# Tuning a helical minibinder against an S-layer homology domain

The starting design is a 93-residue minibinder with three helices, set against an S-layer homology domain-containing protein from Tepidanaerobacter syntrophicus. Every structure and binding effect described here comes from computation rather than measurement.

Target sequence: MSRGITTGTAEGIFSPQEQLTRSQYLVMLMRAYGIEPDAQPKDNFLDAGSTYYTGYLAAAKRLNITKGIGSNLFAPERPITRQEMFTLLYNTLKELGELPVGTTGTTLESFRDADKVAPWAKEAMEYLAKTGMVRGSDGLLTPESIATRAEMAQVLYNLL

Starting design: MSEKKESEEKEEKIQKKLARIFRTLVETALEEVGLSLEEAIEYGKEWFEFFESQTDDEEYLKALRKAFDEVVEELKEEFEKKKKKKEEEEEER

Modelled complex:
């Protein structure tokens, strides 16, 4: 897999502040909502490998939870950005019919860095901001920042 | 009286959601790095303490404790099953 990338139990495995990869987040999200992995994946991303997340990637592709990052790639080992995290969340909830209802009156325009939200993340970020699941910090969304395990867990708690 | 009953129902729903979250966090780490049972429980405890630090909501905190206890018990059962399955396979002798 990798030459010593981020696996030490004493160095960060027990830290909520550790960065989260795209596959780690996706598997956690799908498990939290009871979505089972494909046991015999037939149509998967080219980089889905053969490991614990492989069946989840196939299921996510089949269920339209993600389209990957283009060219039939998912980039499972890449750190996930906040806007990617929220987009996967939004797509998952939308497919399950579990999107939260209600509104806080908040819009993306109330954040000073709303223009940093990628076009493909805009629908998700707008919805989640309106329902209060994306609150930002000091008037900023930081959509391009790398998400932490703690941020993911807090978001899932607020929704679940 | 009816507020108490509604509170208990809300607490139970929160407990189930939190248990799912804990289970997801710990089991994914187990699969990723192969934690021992003790390490998995310690990982779950770190998450418990993190969530505990985020609020003073008494109803949430009660649900959080129950969810953590439930997941610890589930981890013990799952680890025992994994141990027995590995022993039956004996492929590394």
């Amino acid at each position: 897999m990798s030459r010593g990338i981020t696996t030490g139990t004493a160095e960060g495995i027990f830290s909520p502040q550790e960065q989260l990869t795209r596959s780690q987040y996706l598997v956690m999200l799908m498990r939290a909502y009871g979505i089972e992995p494909d046991a015999q994946p037939k149509d998967n991303f080219l980089d889905a490998g053969s490991t614990y997340y492989t069946g989840y990637l196939a299921a996510a592709k089949r269920l339209n939870i993600t389209k990957g990052i283009g060219s039939n790639l998912f980039a499972p080992e890449r750190p996930i950005t906040r806007q990617e995290m929220f987009t996967l969340l939004y797509n998952t909830l939308k497919e399950l019919g579990e999107l939260p209802v209600g509104t806080t009156g908040t819009t993306l325009e109330s954040f000073r860095d709303a223009d940093k939200v990628a076009p493909w993340a805009k629908e998700a970020m707008e919805y989640l901001a309106k329902t209060g699941m994306v609150r930002g910090s000091d008037g900023l969304l930081t959509p391009e920042s790398i998400a932490t395990r703690a941020e993911m867990a807090q978001v899932l708690y607020n929704l679940l | 009286m009816s507020e108490k009953k509604e509170s208990e129902e809300k607490e139970e729903k929160i407990q189930k959601k939190l248990a799912r979250i804990f289970r997801t966090l710990v089991e994914t780490a187990l699969e990723e790095v192969g934690l021992s049972l003790e390490e998995a429980i310690e990982y779950g405890k770190e998450w418990f303490e993190f969530f505990e630090s985020q609020t003073d909501d008494e109803e949430y905190l009660k649900a959080l404790r129950k969810a953590f206890d439930e997941v610890v018990e589930e981890l013990k059962e799952e680890f025992e099953k994994k141990k027995k399955k590995k022993e039956e396979e004996e492929e590394e002798r």

Helix 1 runs across the target's helices. Its K17, L18 and I21 cover a patch formed by target L156, Y157 and L160, while its T24 and T28 rest on target M28. Polar contacts flank these: binder R20 hydrogen-bonds to the backbone of target A32, binder E27 and E31 pair with target R31, and binder E32 hydrogen-bonds to target Q24 beside Y52.

Helix 2 brings a row of aromatics, Y43, W47, F50 and F51, against target F14, P16, R149, A150 and A153. Helix 3 contributes Y60, which leans on target Y157.

## Design 1: E42K

With E42K, this binder is predicted to grip the target about the same. Position 42 in helix 2 makes no lasting contact as either glutamate or lysine, so the reversed charge has no direct partner. Binder E46 slips off target P16, apparently at little cost. The starting design remains the running best.

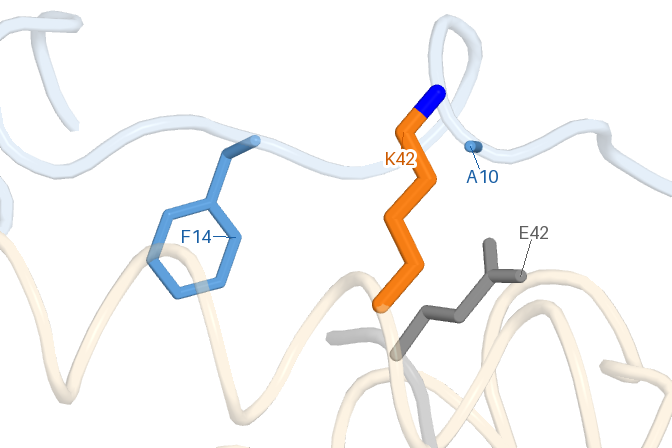
The binder's E42K near target A10 and F14, with the old side chain gray, the new one orange and target residues blue. The close-ups each come from a single predicted structure, whose polar contacts are dashed; the text goes by what most predictions agree on, which may be fewer bonds.

## Design 2: F50L

Here's my read on F50L: probably no real difference in predicted affinity. The helix 2 phenylalanine lies against target P16 and A150, and leucine keeps P16 while trading A150 for R149. The binder also resettles: its I14 and L18 reach target L160 and its R20 meets target R31, but its L18 and I21 leave target Y157 and its T28 leaves target M28. These exchanges seem to cancel, and the change is not kept.

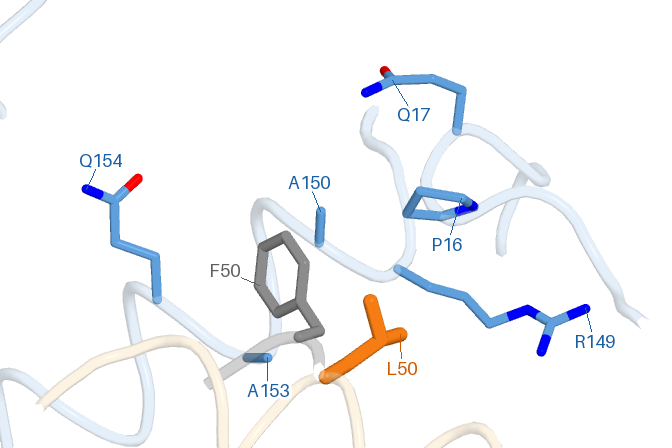
F50L on the binder, with target P16, R149, A150 and A153 among the residues shown.

## Design 3: E39Q

Applied to the running best, E39Q is binding-neutral in the model. This helix 2 glutamate only grazes target T9, and the uncharged glutamine holds on to nothing. Binder E46 again loses target P16. So peripheral a charge probably contributes little, and the starting design stays.

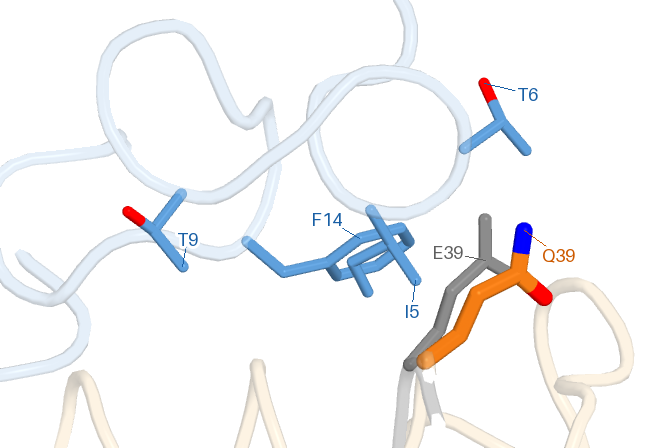
The binder's E39Q beside target I5, T6, T9 and F14.

## Design 4: E42D

E42D is expected to leave binding as is. Aspartate keeps the charge on a shorter side chain and, like glutamate and lysine at this helix 2 position, finds no partner on the target. The site looks indifferent to both length and charge, so E42 remains.

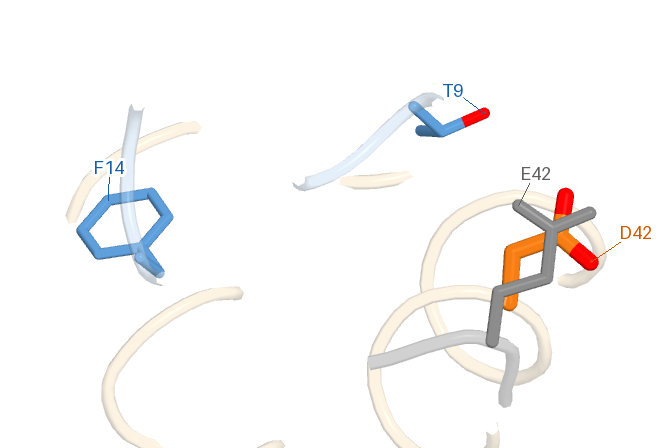
E42D on the binder, with target T9 and F14.

## Design 5: I21E, Y43W and Y60V

With I21E, Y43W and Y60V, this binder is predicted to grip the target worse. It has no reliable placement, so I can describe only the old contacts. Binder I21 in helix 1 sits among target L156, Y157 and L160, binder Y43 in helix 2 touches target F14, and binder Y60 in helix 3 touches target Y157.

A carboxylate is costly to bury in a hydrophobic patch, which makes I21E a plausible culprit. But tryptophan also adds bulk and valine removes a ring, and the effects cannot be separated. None is carried forward.

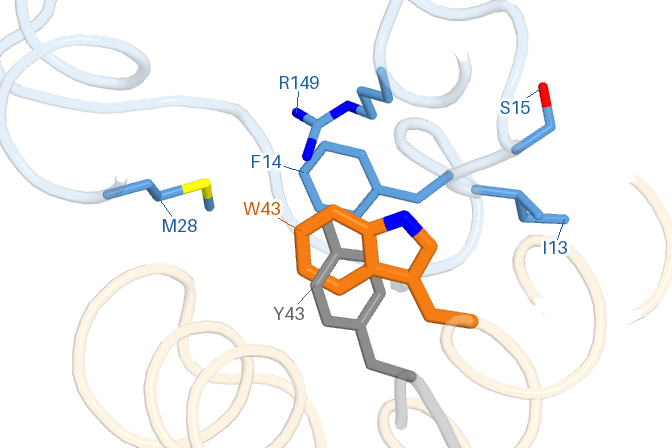
The binder's Y43W, with target I13, F14, S15, M28 and R149.

## Design 6: I21V, L25H and Q54L

My read on I21V, L25H and Q54L is a probable loss in predicted affinity. Again the model cannot place the binder with confidence. Valine trims the helix 1 side chain that fills the target's L156, Y157 and L160 patch. Histidine puts a polar ring where binder L25 brushes target M28, M152 and A153, and leucine replaces a helix 2 glutamine that skims target Q154.

Both designs that alter binder I21 fare worse, which hints that it matters, though neither tests it alone. The starting design stands.

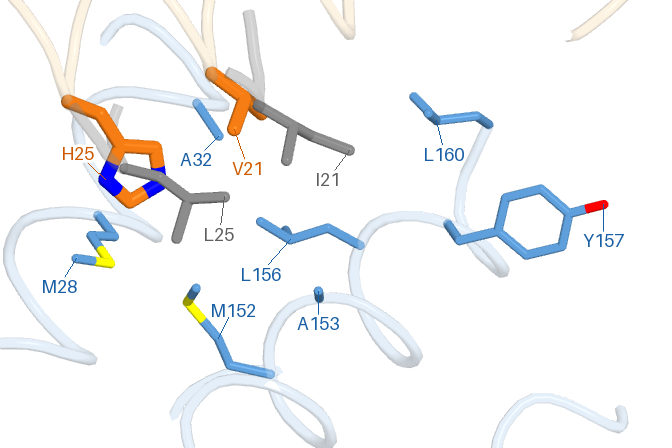
I21V and L25H on the binder, facing target M28, A153, L156, Y157 and L160.

## Design 7: V33K

Applied to the running best, V33K favors binding in the prediction. The valine in helix 1 has no regular contact with the target, and the lysine ends up near target R149, a like charge that hardly explains a gain.

The binder moves as a whole, however. Its L35 now meets target I13 and its W47 reaches target F14, while its E46 leaves target P16 and its E32 approaches the similarly charged target E18. I suspect the added hydrophobic contact along the target's loop outweighs the awkward charges. V33K becomes the running best.

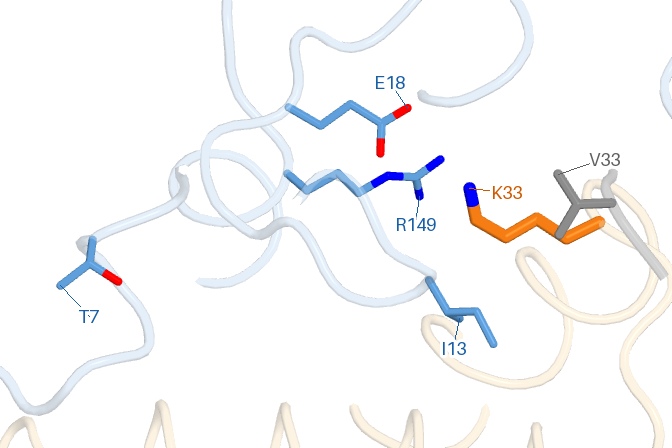
The binder's V33K among target T7, I13, E18 and R149.

## Design 8: K13R, W47D and Q54R

Together, K13R, W47D and Q54R are expected to weaken binding. Binder positions 13 in helix 1 and 54 in helix 2 stay clear of the target before and after. At binder position 47, a large ring spread over target F14, P16, R149, A150 and A153 gives way to an aspartate that forms a salt bridge with R149.

The binder repositions, and its Y43 gains a hydrogen bond to target E18. Meanwhile its R20 stops resting on target A32, its L35 leaves target I13, and its E32 loses a salt bridge with target R149. In this arrangement the new polar contacts may not repay the lost surface, though no one change can be blamed. The V33K design stays.

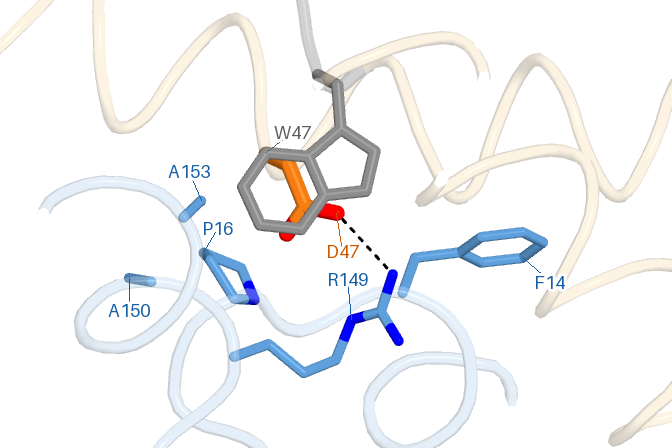
W47D on the binder, with target F14, P16, R149, A150 and A153.

## Design 9: T28D

With T28D, the modelled binder grips the target worse. The helix 1 threonine rests on target M28, whereas the aspartate lies against target Y52 and hydrogen-bonds to it. Binder E32 is no longer close to target E18, which ought to help. My inference is that here the aspartate gives up the methionine without finding a positive partner to offset its charge. The change is set aside.

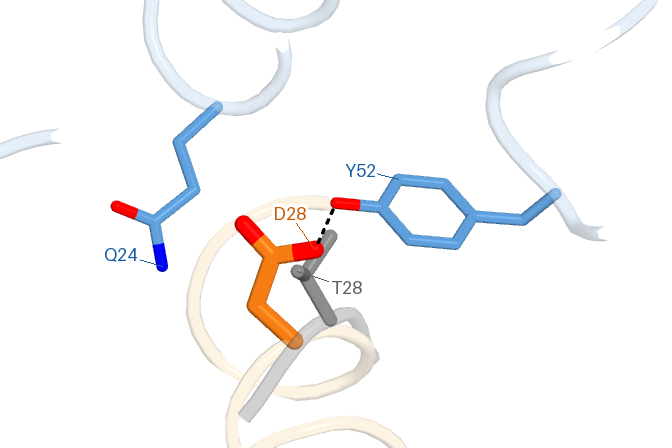
The binder's T28D with target Q24 and Y52, the old binder laid onto the new pose.

## Design 10: T24I, T28D and W47D

Here's my read on T24I, T28D and W47D: probably a large gain in predicted affinity. The binder takes up a new position. In helix 1, I24 keeps the threonine's contact with target M28 and extends to target R31 and A32. Binder D28 now retains target M28, hydrogen-bonds to target Q24 and forms a salt bridge with target R149, despite sitting near target E18.

In helix 2, D47 gives up the tryptophan's broad footprint but pairs with that same arginine and hydrogen-bonds to target S15. Binder L25 gains a backbone hydrogen bond to target R149, and binder I21 reaches target A153. Binder E32 surrenders its bonds to target Q24 and R149 and moves away from target E18.

Each aspartate has already appeared in a design that fared worse, so context evidently matters. Perhaps removing the tryptophan lets both carboxylates gather around the arginine while the isoleucine steadies helix 1. The credit belongs to the combination, which joins V33K in the running best.

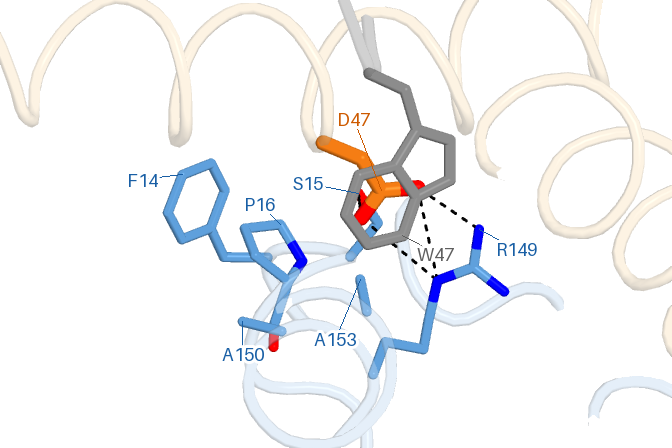
The binder's W47D alongside target F14, S15, P16, R149, A150 and A153.

## Design 11: L18W

Applied to the running best, L18W is computed to favor binding. Leucine and tryptophan at this helix 1 position both lie against target Y157, but the indole offers the tyrosine a broader, aromatic face, which is the likeliest source of the gain. Binder F51 also picks up target Q154. Binder E32 loses a hydrogen bond to target Y52 and drifts back toward target E18, without cancelling the benefit. L18W is carried forward.

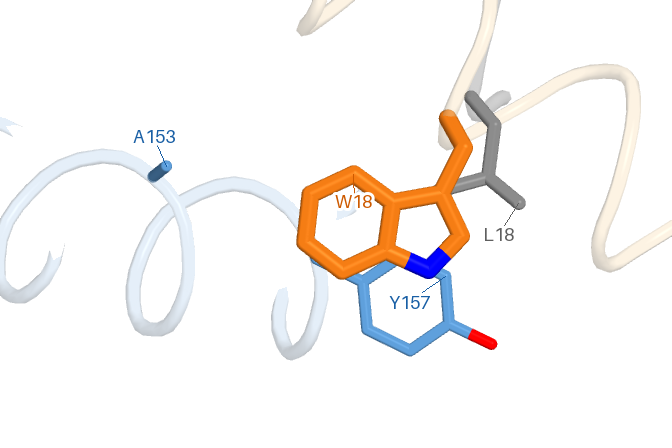
L18W on the binder, next to target A153 and Y157.

## Design 12: S7E

S7E is expected to leave binding unchanged. Position 7 lies early in helix 1, where neither serine nor glutamate reaches the target. Binder E46 drops a hydrogen bond to target S15, with no evident penalty. The L18W design remains the running best.

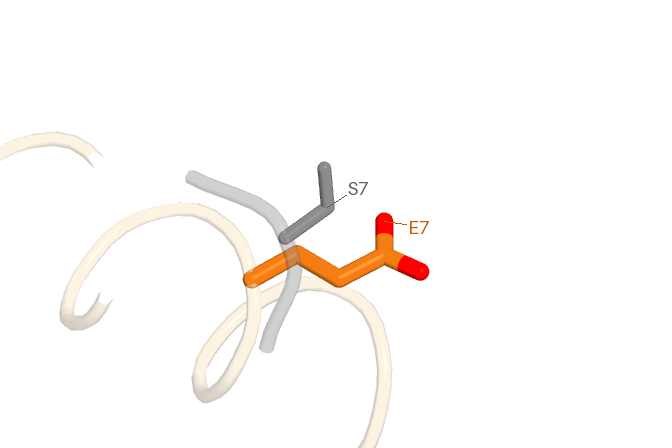
The binder's S7E, with no target residue close enough to draw.

## Design 13: K13R

With K13R alone, the predicted grip is about the same. One long positive side chain replaces another in helix 1, and neither engages the target. This suggests K13R was a bystander in design 8, although the background has changed since. The lysine stays.

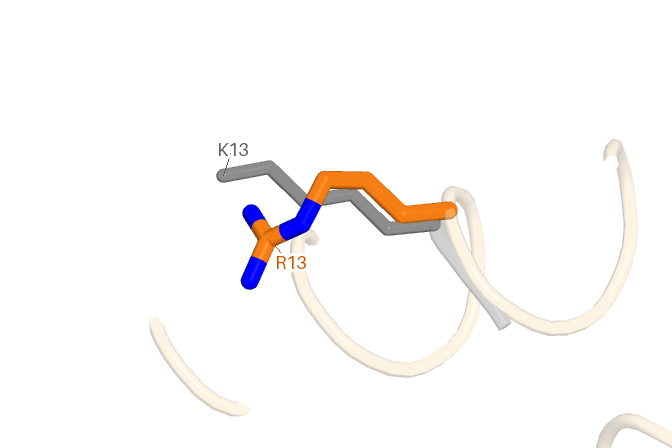
K13R on the binder, too far from the target for any of its residues to appear.

## Design 14: D28Y, E32W and D47Q

My read on D28Y, E32W and D47Q is a probable large loss in computed affinity. In helix 1, Y28 still touches target Q24 and M28, but the hydrogen bond to Q24 and the salt bridge to target R149 are gone. Binder W32 keeps target Y52 and loses Q24. In helix 2, Q47 lies against target P16, A150 and A153, but it abandons S15 and offers R149 only a neutral hydrogen bond.

Binder L25 also loses its backbone bond to target R149, and binder I24 and R20 ease off target R31 and A32 respectively. New contacts from binder R20 to target L160 and binder Y43 to target F14 do not compensate, nor does removing the acids near target E18. Dismantling the network around the arginine is the likely cause, though these changes are not tested separately. All are discarded.

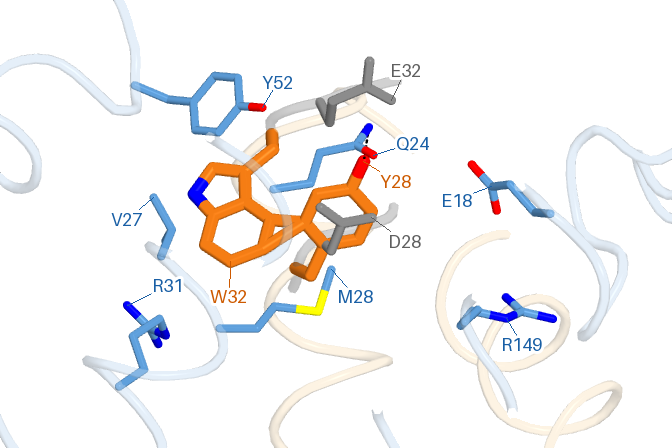
The binder's D28Y and E32W, with target E18, Q24, M28, Y52 and R149 among the residues drawn.

## Design 15: K85E

Applied to the running best, K85E is predicted to be binding-neutral. The site is far along helix 3 and away from the target, so neither charge has a partner there. Binder E46 again loses a hydrogen bond to target S15, which looks dispensable. The change is not adopted.

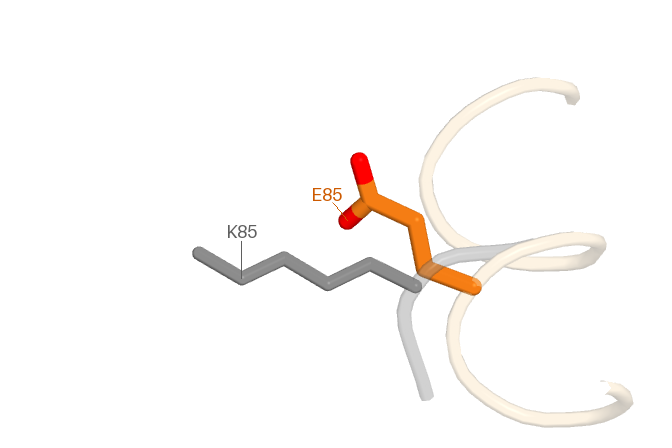
K85E on the binder, with no target residue within drawing range.

## Design 16: Y43F

Y43F is expected to leave binding where it is. In the running best, this helix 2 tyrosine lies against target S15, E18 and R149, with a backbone hydrogen bond to S15 and a side-chain one to E18. Phenylalanine keeps everything but the bond to E18, and binder D28 is no longer close to that glutamate. Either the hydroxyl adds little or eased repulsion offsets its loss. Y43 is retained.

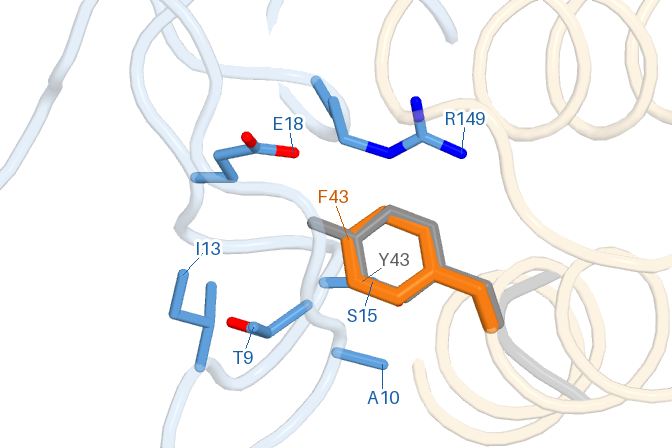
The binder's Y43F, with target I13, S15, E18 and R149 among its neighbors.

## Design 17: E46Q

With E46Q, this binder's modelled hold on the target is about the same. The helix 2 glutamate hydrogen-bonds to the backbone of target G8 and S15, and to the S15 side chain, while resting on target F14. Glutamine keeps F14 and bonds to the backbone of target I13 and S15, and binder Y43 gains contact with I13. The loop seems to accept a polar partner with or without charge. The running best is unchanged.

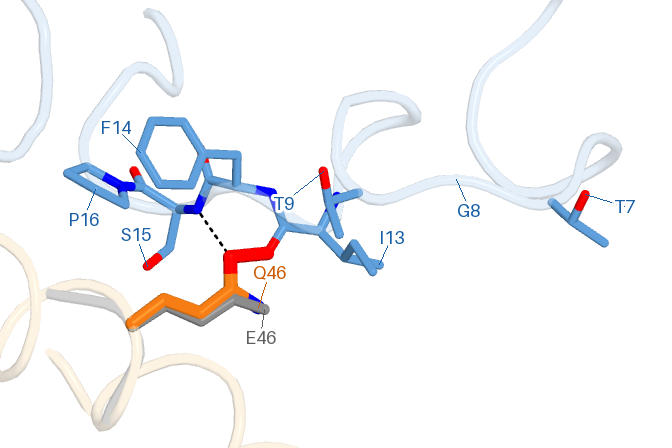
E46Q on the binder, beside the target stretch that includes G8, I13, F14 and S15.

## Design 18: R20K, E32A and F50Y

Here's my read on R20K, E32A and F50Y: probably no real shift in predicted affinity. In helix 1, lysine reproduces the arginine's contact and hydrogen bond with target A32. Alanine at binder position 32 still touches target Q24 and Y52 and removes a negative charge near target E18, from which binder D28 also draws away. In helix 2, tyrosine keeps target P16 and A150 and adds F14. The main contacts survive, though small opposing effects could be hidden. These changes are not kept.

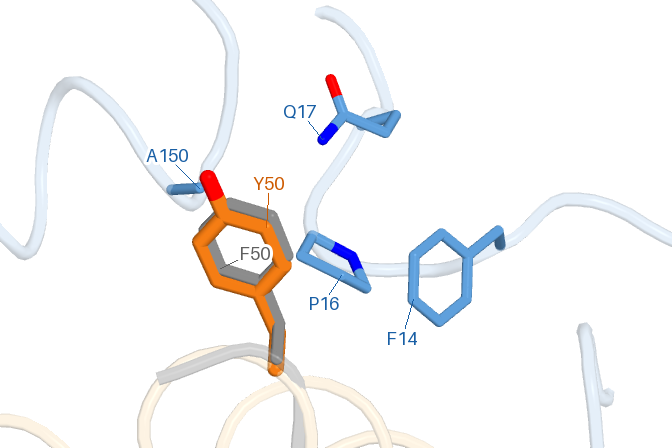
The binder's F50Y with target F14, P16, Q17 and A150.

## The best design

The best overall is design 11, which carries L18W, T24I, T28D, V33K and W47D. It is predicted to bind far better than the start, with a confidently modelled interface. In this complex binder K33 forms a salt bridge with target E18, a more natural partner than the arginine it first approached.

Final design: MSEKKESEEKEEKIQKKWARIFRILVEDALEEKGLSLEEAIEYGKEDFEFFESQTDDEEYLKALRKAFDEVVEELKEEFEKKKKKKEEEEEER

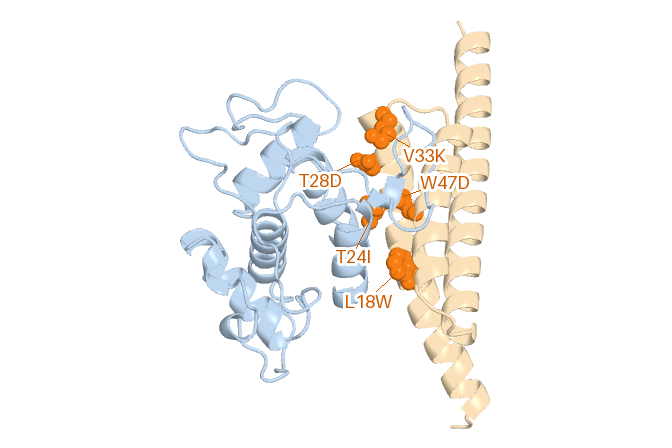
The whole final complex, with the target pale blue, the binder pale orange and side chains that differ from the start as orange spheres.

## What this target wants from a binder

The predictions favor a hydrophobic face on helix 1. Target L156, Y157 and L160 take binder I21, and Y157 prefers tryptophan to leucine at binder position 18, with binder Y60 alongside. Binder I24 covers target M28 and A32, next to the salt bridges from binder E27 and E31 to target R31.

They also favor short acidic side chains at binder positions 28 and 47, both pairing with target R149 and hydrogen-bonding to target Q24 and S15 respectively. These succeed as a set with I24, and each fares worse in a design lacking the other two changes. Lysine is favored over valine at binder position 33.

Helix 2 is more forgiving around that center. Either ring serves at binder position 43, glutamate or glutamine at 46, and phenylalanine, leucine or tyrosine at 50. The changes tried at binder positions 7, 13, 39, 42 and 85 make no real predicted difference.

The things to avoid, on the evidence of combined changes, are charging or shrinking binder I21 and replacing the paired aspartates with larger neutral residues. A carboxylate seems to suit this interface best when the binder's position gives it both a countercharge and hydrogen bonds.